# A nanobody interface on the quinol monooxygenase YgiN

An aspartate lies directly beside an isoleucine on one strand of the quinol monooxygenase YgiN from *Acidaminobacter*, presenting a negative charge next to a hydrophobic side chain. Together with the preceding loop and helix, this pair forms the site addressed here by a nanobody. Every structure and every statement about binding that follows comes from computational prediction, not from experiment.

Target sequence: MIKVVSKNQVPTENIEAFKALAAKMVEETVKEDGCIDYALFEDESNPNVLVFVETWESKAHLEAHFQAPHFKLYVPQMGELRTDKELSILKTV

Starting nanobody: DVQLQESGGGLVQAGGSLRLSCAASGSVSSFYGMGWWRQAPGKEREFVARIQRGGTTTLADSVKGRFTISIDSAENTLALQMNRLKPEDTAVYYCFAALDRKYWGQGTQVTVSS

A model of the two together, with the target as the first chain:
Amino acid sequence: MIKVVSKNQVPTENIEAFKALAAKMVEETVKEDGCIDYALFEDESNPNVLVFVETWESKAHLEAHFQAPHFKLYVPQMGELRTDKELSILKTV
Amino acid sequence: DVQLQESGGGLVQAGGSLRLSCAASGSVSSFYGMGWWRQAPGKEREFVARIQRGGTTTLADSVKGRFTISIDSAENTLALQMNRLKPEDTAVYYCFAALDRKYWGQGTQVTVSS
Repeated sequence: MIKVVSKNQVPTENIEAFKALAAKMVEETVKEDGCIDYALFEDESNPNVLVFVETWESKAHLEAHFQAPHFKLYVPQMGELRTDKELSILKTV
Repeated sequence: DVQLQESGGGLVQAGGSLRLSCAASGSVSSFYGMGWWRQAPGKEREFVARIQRGGTTTLADSVKGRFTISIDSAENTLALQMNRLKPEDTAVYYCFAALDRKYWGQGTQVTVSS
């Protein structure tokens, strides 16, 4: 099991557009065989921090996700809307 | 441990309807999501539908407009309403629940005759 946390700093004017693209990412990603969970969250104290919290069966499934058509379609567009991204790929302890 | 039991499968003519149910041993509200995959003989399993915690639903393109997924919190069950069934919908349908991993039912056969 692999957990992924992707924190995105999103300017206020881009929040709604980022959320719309994220909804399309969620819709397609939950169809992937190795996806246990995939969802977008907002920091409770800071609406400019939008966080993907993901659970994958294996690192190989996560790597296949990086090659998915929806990833290649939507991730670059979300990249244009954010100013920073922190990615953590986590295993169980 | 999470246990899932599917019911409602069977034989139906093309154009007909079936409703699948999935009973869970744990509270359906505790899962990140629940849904259905299916597998036809000699084919790889494929995604059918998922309902997320919070109510958002996702359906495979091949079933959009024909299938509806829902949770009945009072009965603690997941349901799949399948309308306008086609022979290509013939498969074993597996219920799943997502928590620390995906938990799977044993499957229920759906057969759509022409």

Residues are numbered sequentially along each chain, without an antibody numbering scheme. In the starting model, the binder's Arg50 forms a salt bridge with that aspartate, Asp37, and a hydrogen bond to the backbone of the isoleucine, Ile36, while resting against target Val30. The binder's CDR3 also meets Ile36, and its Thr58 lies on the target helix. From the framework, Trp37 and Arg45 engage the acidic target loop, and Phe47 and Lys64 face the helix. Each variant is made from the running best and compared with it.

## The strand at target Ile36 and Asp37

Arg50Ile/Leu99Pro/Asp100Arg is predicted to be strongly unfavorable for binding. The variant cannot be placed reliably on the target. Isoleucine at CDR2 position 50 can supply neither the salt bridge nor the hydrogen bond of arginine, whereas the CDR3 residues Leu99 and Asp100 only graze the target. Losing Arg50 is a plausible cause, although proline may also distort CDR3 and the three changes cannot be separated.

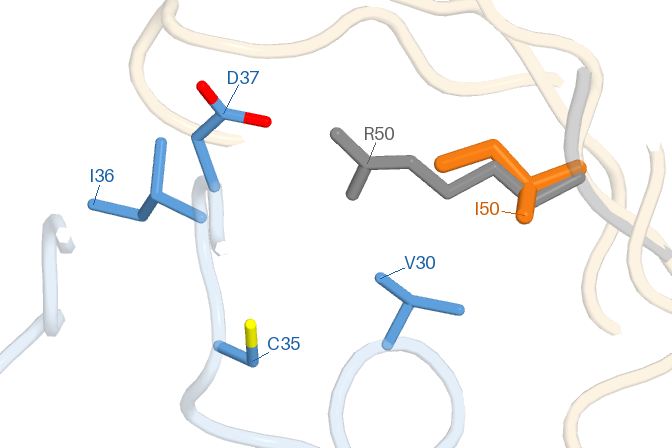
Arg50Ile laid onto the earlier pose near target Val30, Ile36 and Asp37, with the old side chain gray, the new one orange and target residues blue. Each close-up shows one of several predicted models, with close polar atoms joined by dashes; the text goes by what most predictions agree on, which may be fewer bonds.

Versus the running best, the Tyr32Pro variant is probably the stronger binder. In CDR1, tyrosine lies against target Asp37, while the smaller proline hardly reaches it, and the binder's Arg53 gains a salt bridge to that aspartate. Removing the ring may give a positive partner better access to the carboxylate. This variant becomes the running best.

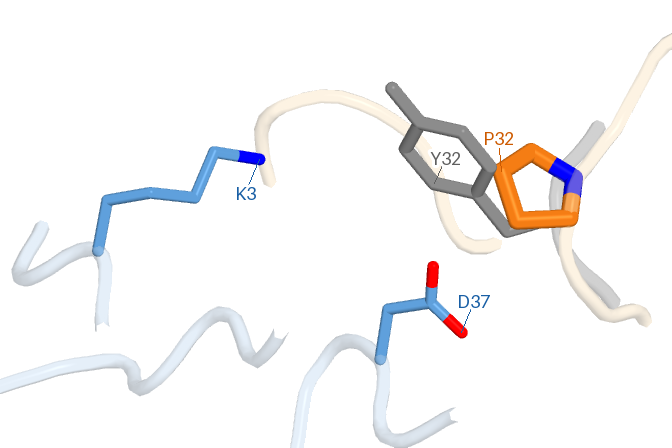
Tyr32Pro with target Lys3 and Asp37.

## The target loop and helix

Computationally, the binder carrying Lys102Val binds far less favorably than the running best. Lys102, in CDR3, hydrogen-bonds to the backbone of target Asp33 and Cys35 and leans on Ile36; with valine, no dependable pose emerges. Valine has no polar tip for those bonds, and its branched shape may also fit poorly here.

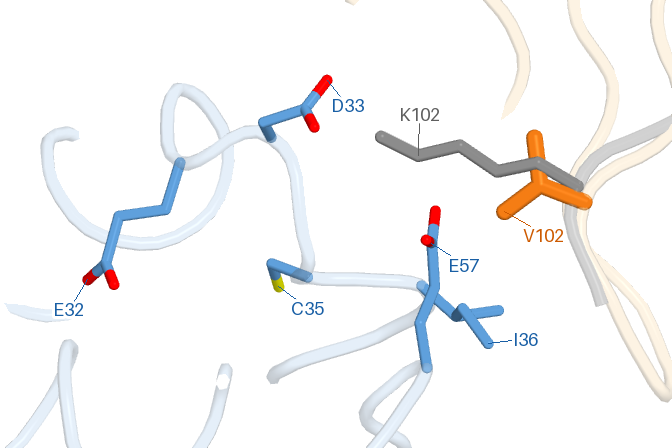
Lys102Val laid onto the earlier pose near target Asp33, Cys35 and Ile36.

Predicted affinity for the Thr58Lys variant goes down sharply. The compact CDR2 threonine nestles against Glu27, Val30 and Lys31 of the target helix, and its replacement leaves the binding position uncertain. Although lysine could in principle pair with Glu27, it is probably too long for this space and would bring a like charge toward Lys31.

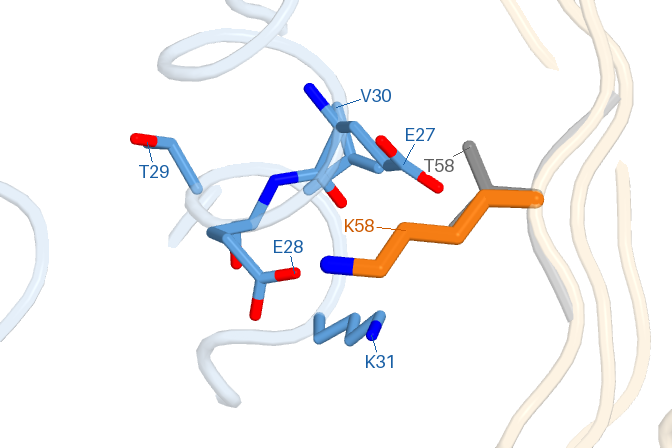
Thr58Lys laid onto the earlier pose near target Glu27, Val30 and Lys31.

The binder bearing Ser29Phe/Lys102Val is expected to underperform the running best by a wide margin. The model again fails to settle on a pose. Ser29, in CDR1, has no consistent contact with the target, and Lys102Val is already very damaging alone, so the result shows only that phenylalanine provides no rescue.

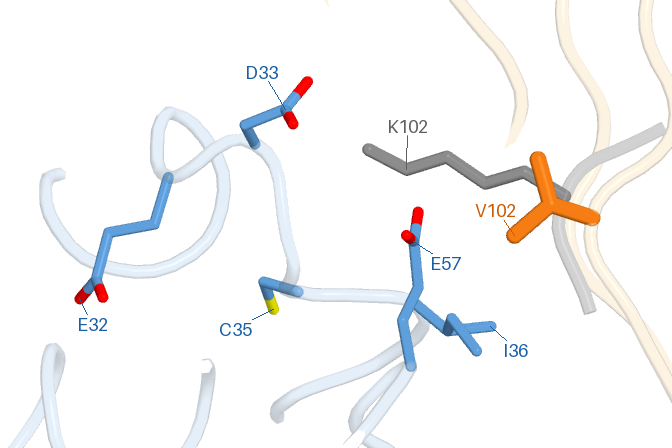
Lys102Val from the double variant, laid onto the earlier pose near target Asp33, Cys35 and Ile36.

## CDR2, CDR3 and the rim of the site

Asp100Met is unfavorable for binding in the prediction. The CDR3 aspartate brushes target Met1, Ile36 and Thr55, and methionine makes similarly faint contact with Met1 and Ile36. The added hydrophobic side chain thus finds no firm packing, but these marginal contacts do not explain the decline.

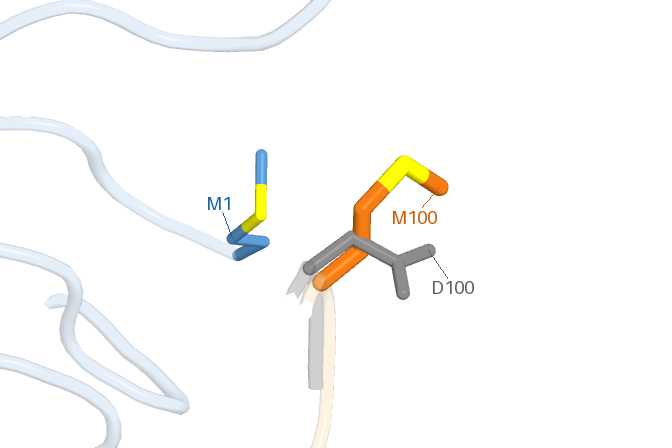
Asp100Met with target Met1.

Against the running best, the Arg50Tyr/Thr58Ser/Leu99Asp variant is probably a much weaker binder. Its placement on the target is unreliable. Tyrosine cannot reproduce the charge pairing of Arg50 with target Asp37, serine offers the helix one methyl group fewer, and aspartate puts a charge where leucine skims target Ile36. Arg50 is again under suspicion, without being isolated.

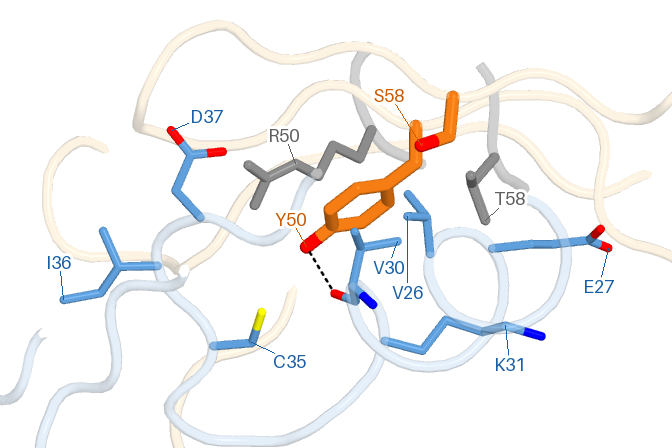
Arg50Tyr and Thr58Ser with target Glu27, Val30, Lys31, Ile36 and Asp37.

In the calculation, the binder carrying Arg53Tyr compares unfavorably with the running best. The salt bridge from this CDR2 position to target Asp37 disappears, and tyrosine finds no lasting contact in its place. The binder's Lys102 also stops packing against target Ile36. The result suggests that Asp37 benefits from a positive partner in addition to Arg50.

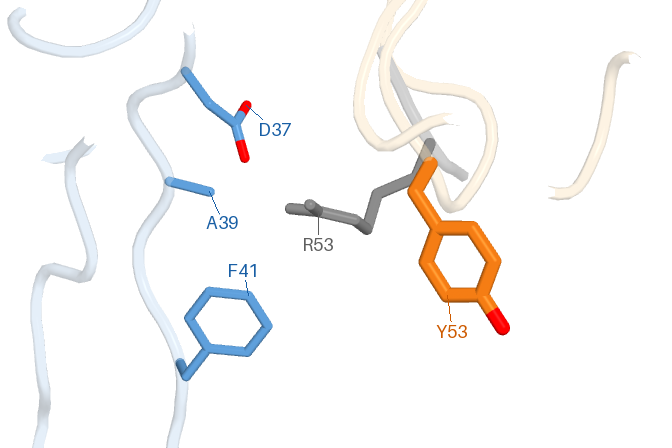
Arg53Tyr with target Asp37, Ala39 and Phe41.

Predicted affinity for the Gly54Ser variant goes down. Neither residue steadily contacts the target, yet the binder loses the hydrogen bond from Gln52 to the target Tyr38 backbone, the salt bridge from Arg53 to target Asp37, and the packing of Lys102 on target Ile36. Glycine permits backbone angles that serine disfavors, so it may let CDR2 turn in a way that positions its neighbors.

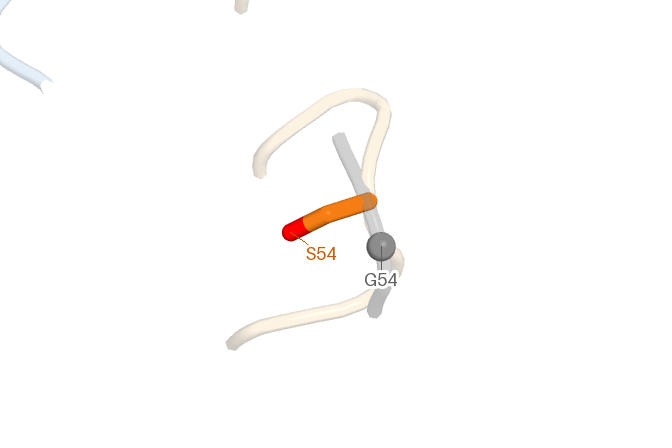
Gly54Ser, with no target residue close enough to be drawn.

The binder bearing Leu59Gly/Leu99Thr/Arg101Leu is predicted to fall far short of the running best. Before and after the changes, binder position 59 only grazes target Lys31, and positions 99 and 101 only graze target Ile36. The contacts leave this large loss unexplained; an effect on the shape of CDR2 or CDR3 is possible.

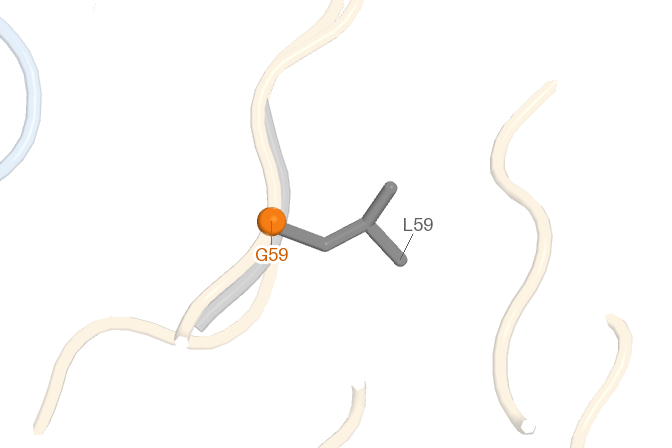
Leu59Gly, with no target residue near enough to appear.

## Binder contacts with target Asp37 and the helix

Arg50Lys is computed to be highly unfavorable for binding. The positive charge is retained, but a credible pose is not. Arginine's long side chain and broad guanidinium group engage target Val30, the Ile36 backbone and Asp37 together, which the single amino group of the shorter lysine probably cannot match. This isolated change shows that, in the models, charge alone is insufficient at position 50.

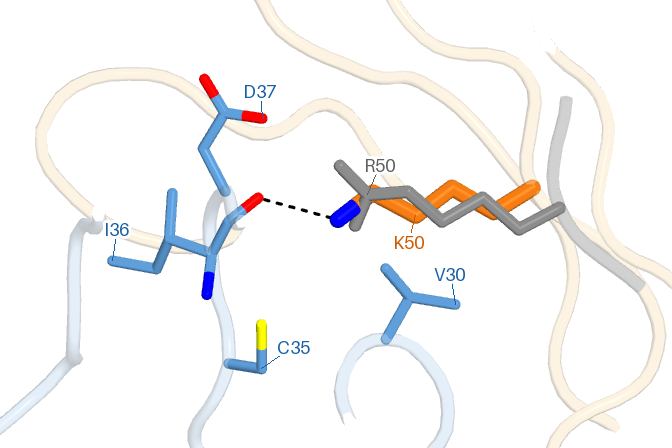
Arg50Lys with target Val30, Ile36 and Asp37.

Versus the running best, the Pro32Arg/Arg53Tyr/Thr58Ser variant is likely the stronger binder. Arg32 lies against target Asp37 and forms a salt bridge with it, while Tyr53 gives up the bridge made by Arg53. Ser58 keeps contact with target Glu27 and hydrogen-bonds to its backbone, but no longer packs against Val30 and Lys31. Elsewhere in the binder, the Leu59 backbone gains a hydrogen bond to target Lys31, and Lys102 loses its packing on target Ile36.

Because Arg53Tyr is unfavorable alone, Arg32 plausibly compensates by taking over the charge pairing, although no single change can be credited with the gain. All three are carried forward in the new running best.

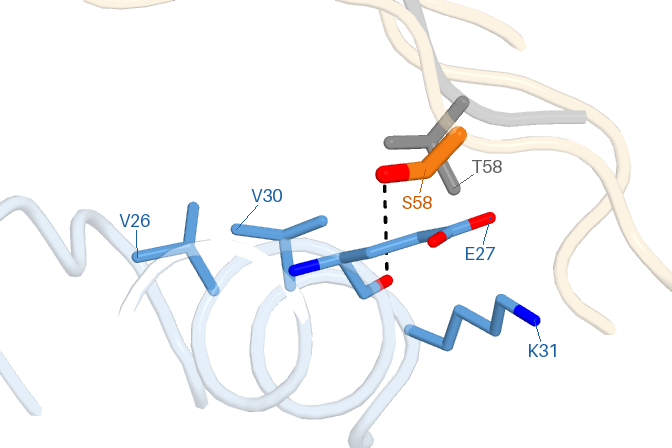
Thr58Ser with target Val26, Glu27, Val30 and Lys31.

Computationally, the binder carrying Leu59Glu binds comparably to the running best. Both residues hydrogen-bond to target Lys31 through their own backbone, an interaction that needs no particular side chain. Glutamate gains no salt bridge with that lysine, and leucine is retained.

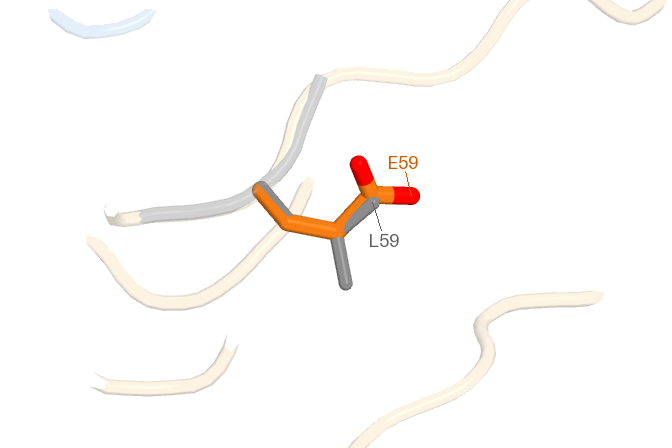
Leu59Glu, with no target residue within drawing range.

## CDR3 at target Cys35 and Ile36

Predicted affinity for the Gln52Leu/Asp100Phe/Lys102Asp variant drops steeply. No trustworthy pose is found. Leucine cannot keep the hydrogen bond from Gln52 to the target Tyr38 backbone, nor aspartate the one from Lys102 to the target Cys35 backbone. Asp102 also brings negative charge toward an acidic loop, and phenylalanine adds bulk at a position with only glancing contacts. Any of these could contribute.

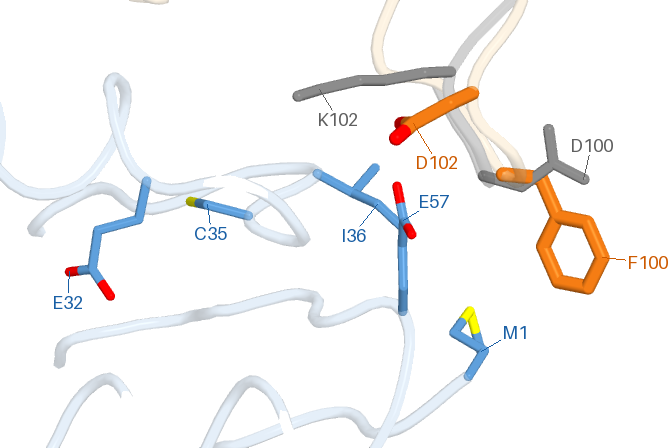
Lys102Asp and Asp100Phe laid onto the earlier pose near target Met1, Glu32, Cys35 and Ile36.

The binder bearing Arg32Asn/Ala98Val/Lys102Tyr greatly underperforms the running best in the prediction. Here too the pose is uncertain. Neutral asparagine cannot form a salt bridge with target Asp37, valine enlarges a side chain already against target Ile36, and tyrosine replaces the lysine bonded to the target Cys35 backbone. Lost charge and crowding are both reasonable, unseparated explanations.

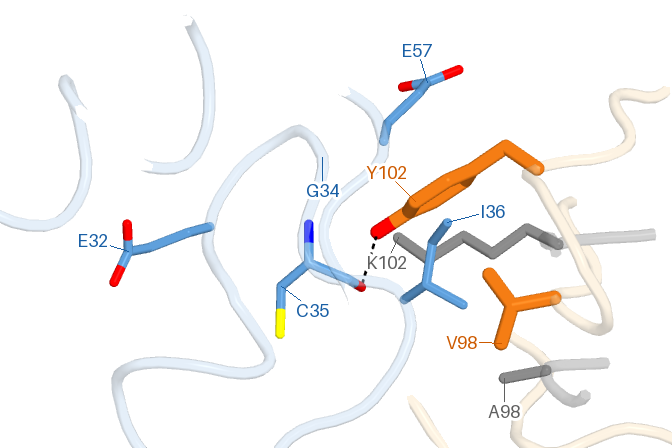
Lys102Tyr and Ala98Val with target Glu32, Gly34, Cys35 and Ile36.

Ser58Val/Lys102Gly is predicted to be favorable for binding. Valine trades the serine hydrogen bond for packing across target Glu27, Val30 and Lys31. Glycine gives up the bond to target Cys35 and only skims Ile36. Meanwhile, binder Phe96 comes to rest on target Ile36 and binder Trp37 on target Lys31, while the Leu59 backbone bond is lost.

Closer hydrophobic packing appears to outweigh the lost hydrogen bonds, though neither change is tested alone. Lys102 is evidently dispensable in this setting, perhaps because glycine leaves room near Ile36 that valine, aspartate and tyrosine would occupy. This variant becomes the running best.

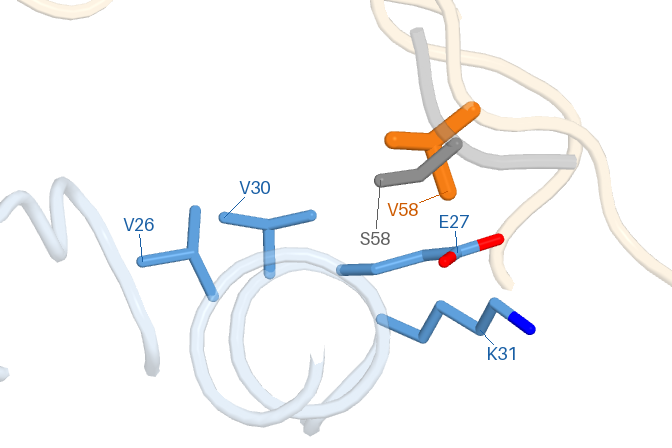
Ser58Val with target Val26, Glu27, Val30 and Lys31.

Relative to the running best, the Arg32Gly/Arg50Lys/Phe96Gly variant is probably a far weaker binder. It has no well-defined pose. The changes replace both arginines paired with target Asp37 and remove the ring resting on target Ile36. Arg50Lys is severely unfavorable alone in an earlier background, so the cost of the two glycines cannot be judged.

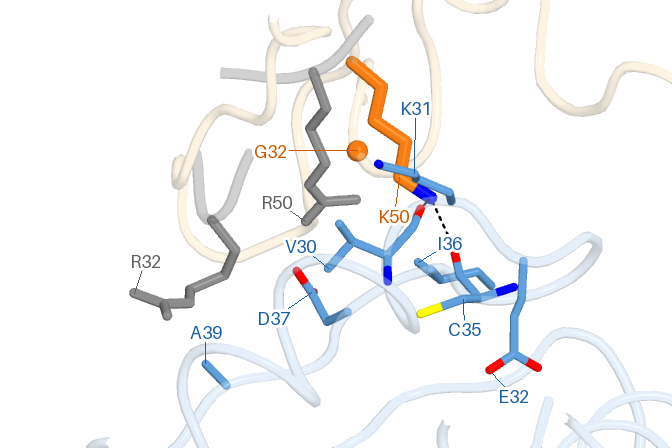
Arg50Lys and Arg32Gly with target Val30, Ile36 and Asp37.

## What the target asks of a binder

The best design overall carries Tyr32Arg/Arg53Tyr/Thr58Val/Lys102Gly relative to the start. It is predicted to bind far better than the starting nanobody, and its interface is modelled with confidence.

Best design: DVQLQESGGGLVQAGGSLRLSCAASGSVSSFRGMGWWRQAPGKEREFVARIQYGGTTVLADSVKGRFTISIDSAENTLALQMNRLKPEDTAVYYCFAALDRGYWGQGTQVTVSS

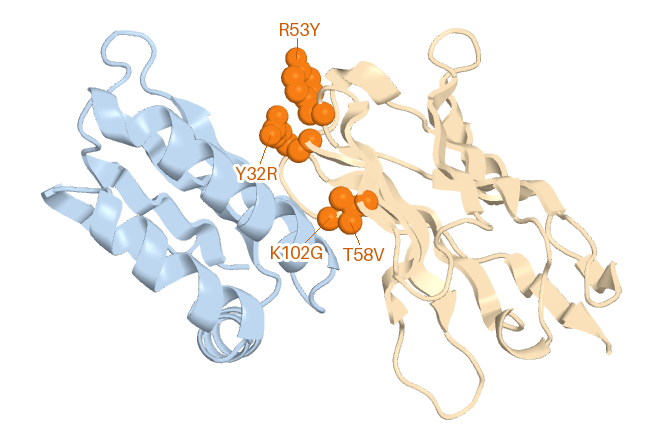
The whole final complex, with the target pale blue, the binder pale orange and the side chains that differ from the start shown as orange spheres.

The predictions favor arginine partners for target Asp37. Binder position 50 needs arginine specifically, and a second arginine appears useful, supplied from position 32 in the best design and from position 53 in an earlier one.

On either side, the models favor close packing. The target helix at Glu27, Val30 and Lys31 suits a compact side chain at binder position 58, with valine in the best design. Target Ile36 is covered by binder Phe96 and Ala98, with glycine at 102. In the framework, Trp37 and Phe47 lie against target Lys31, and Arg45 pairs with target Asp33, although these binder positions are never varied.

The predictions argue against replacing the binder's Arg50, even with lysine, and against lysine at 58, valine at 102, serine in place of Gly54 and methionine in place of Asp100. They also caution against treating lightly contacting loop residues as free to change, since such residues may help hold the main contacts in position.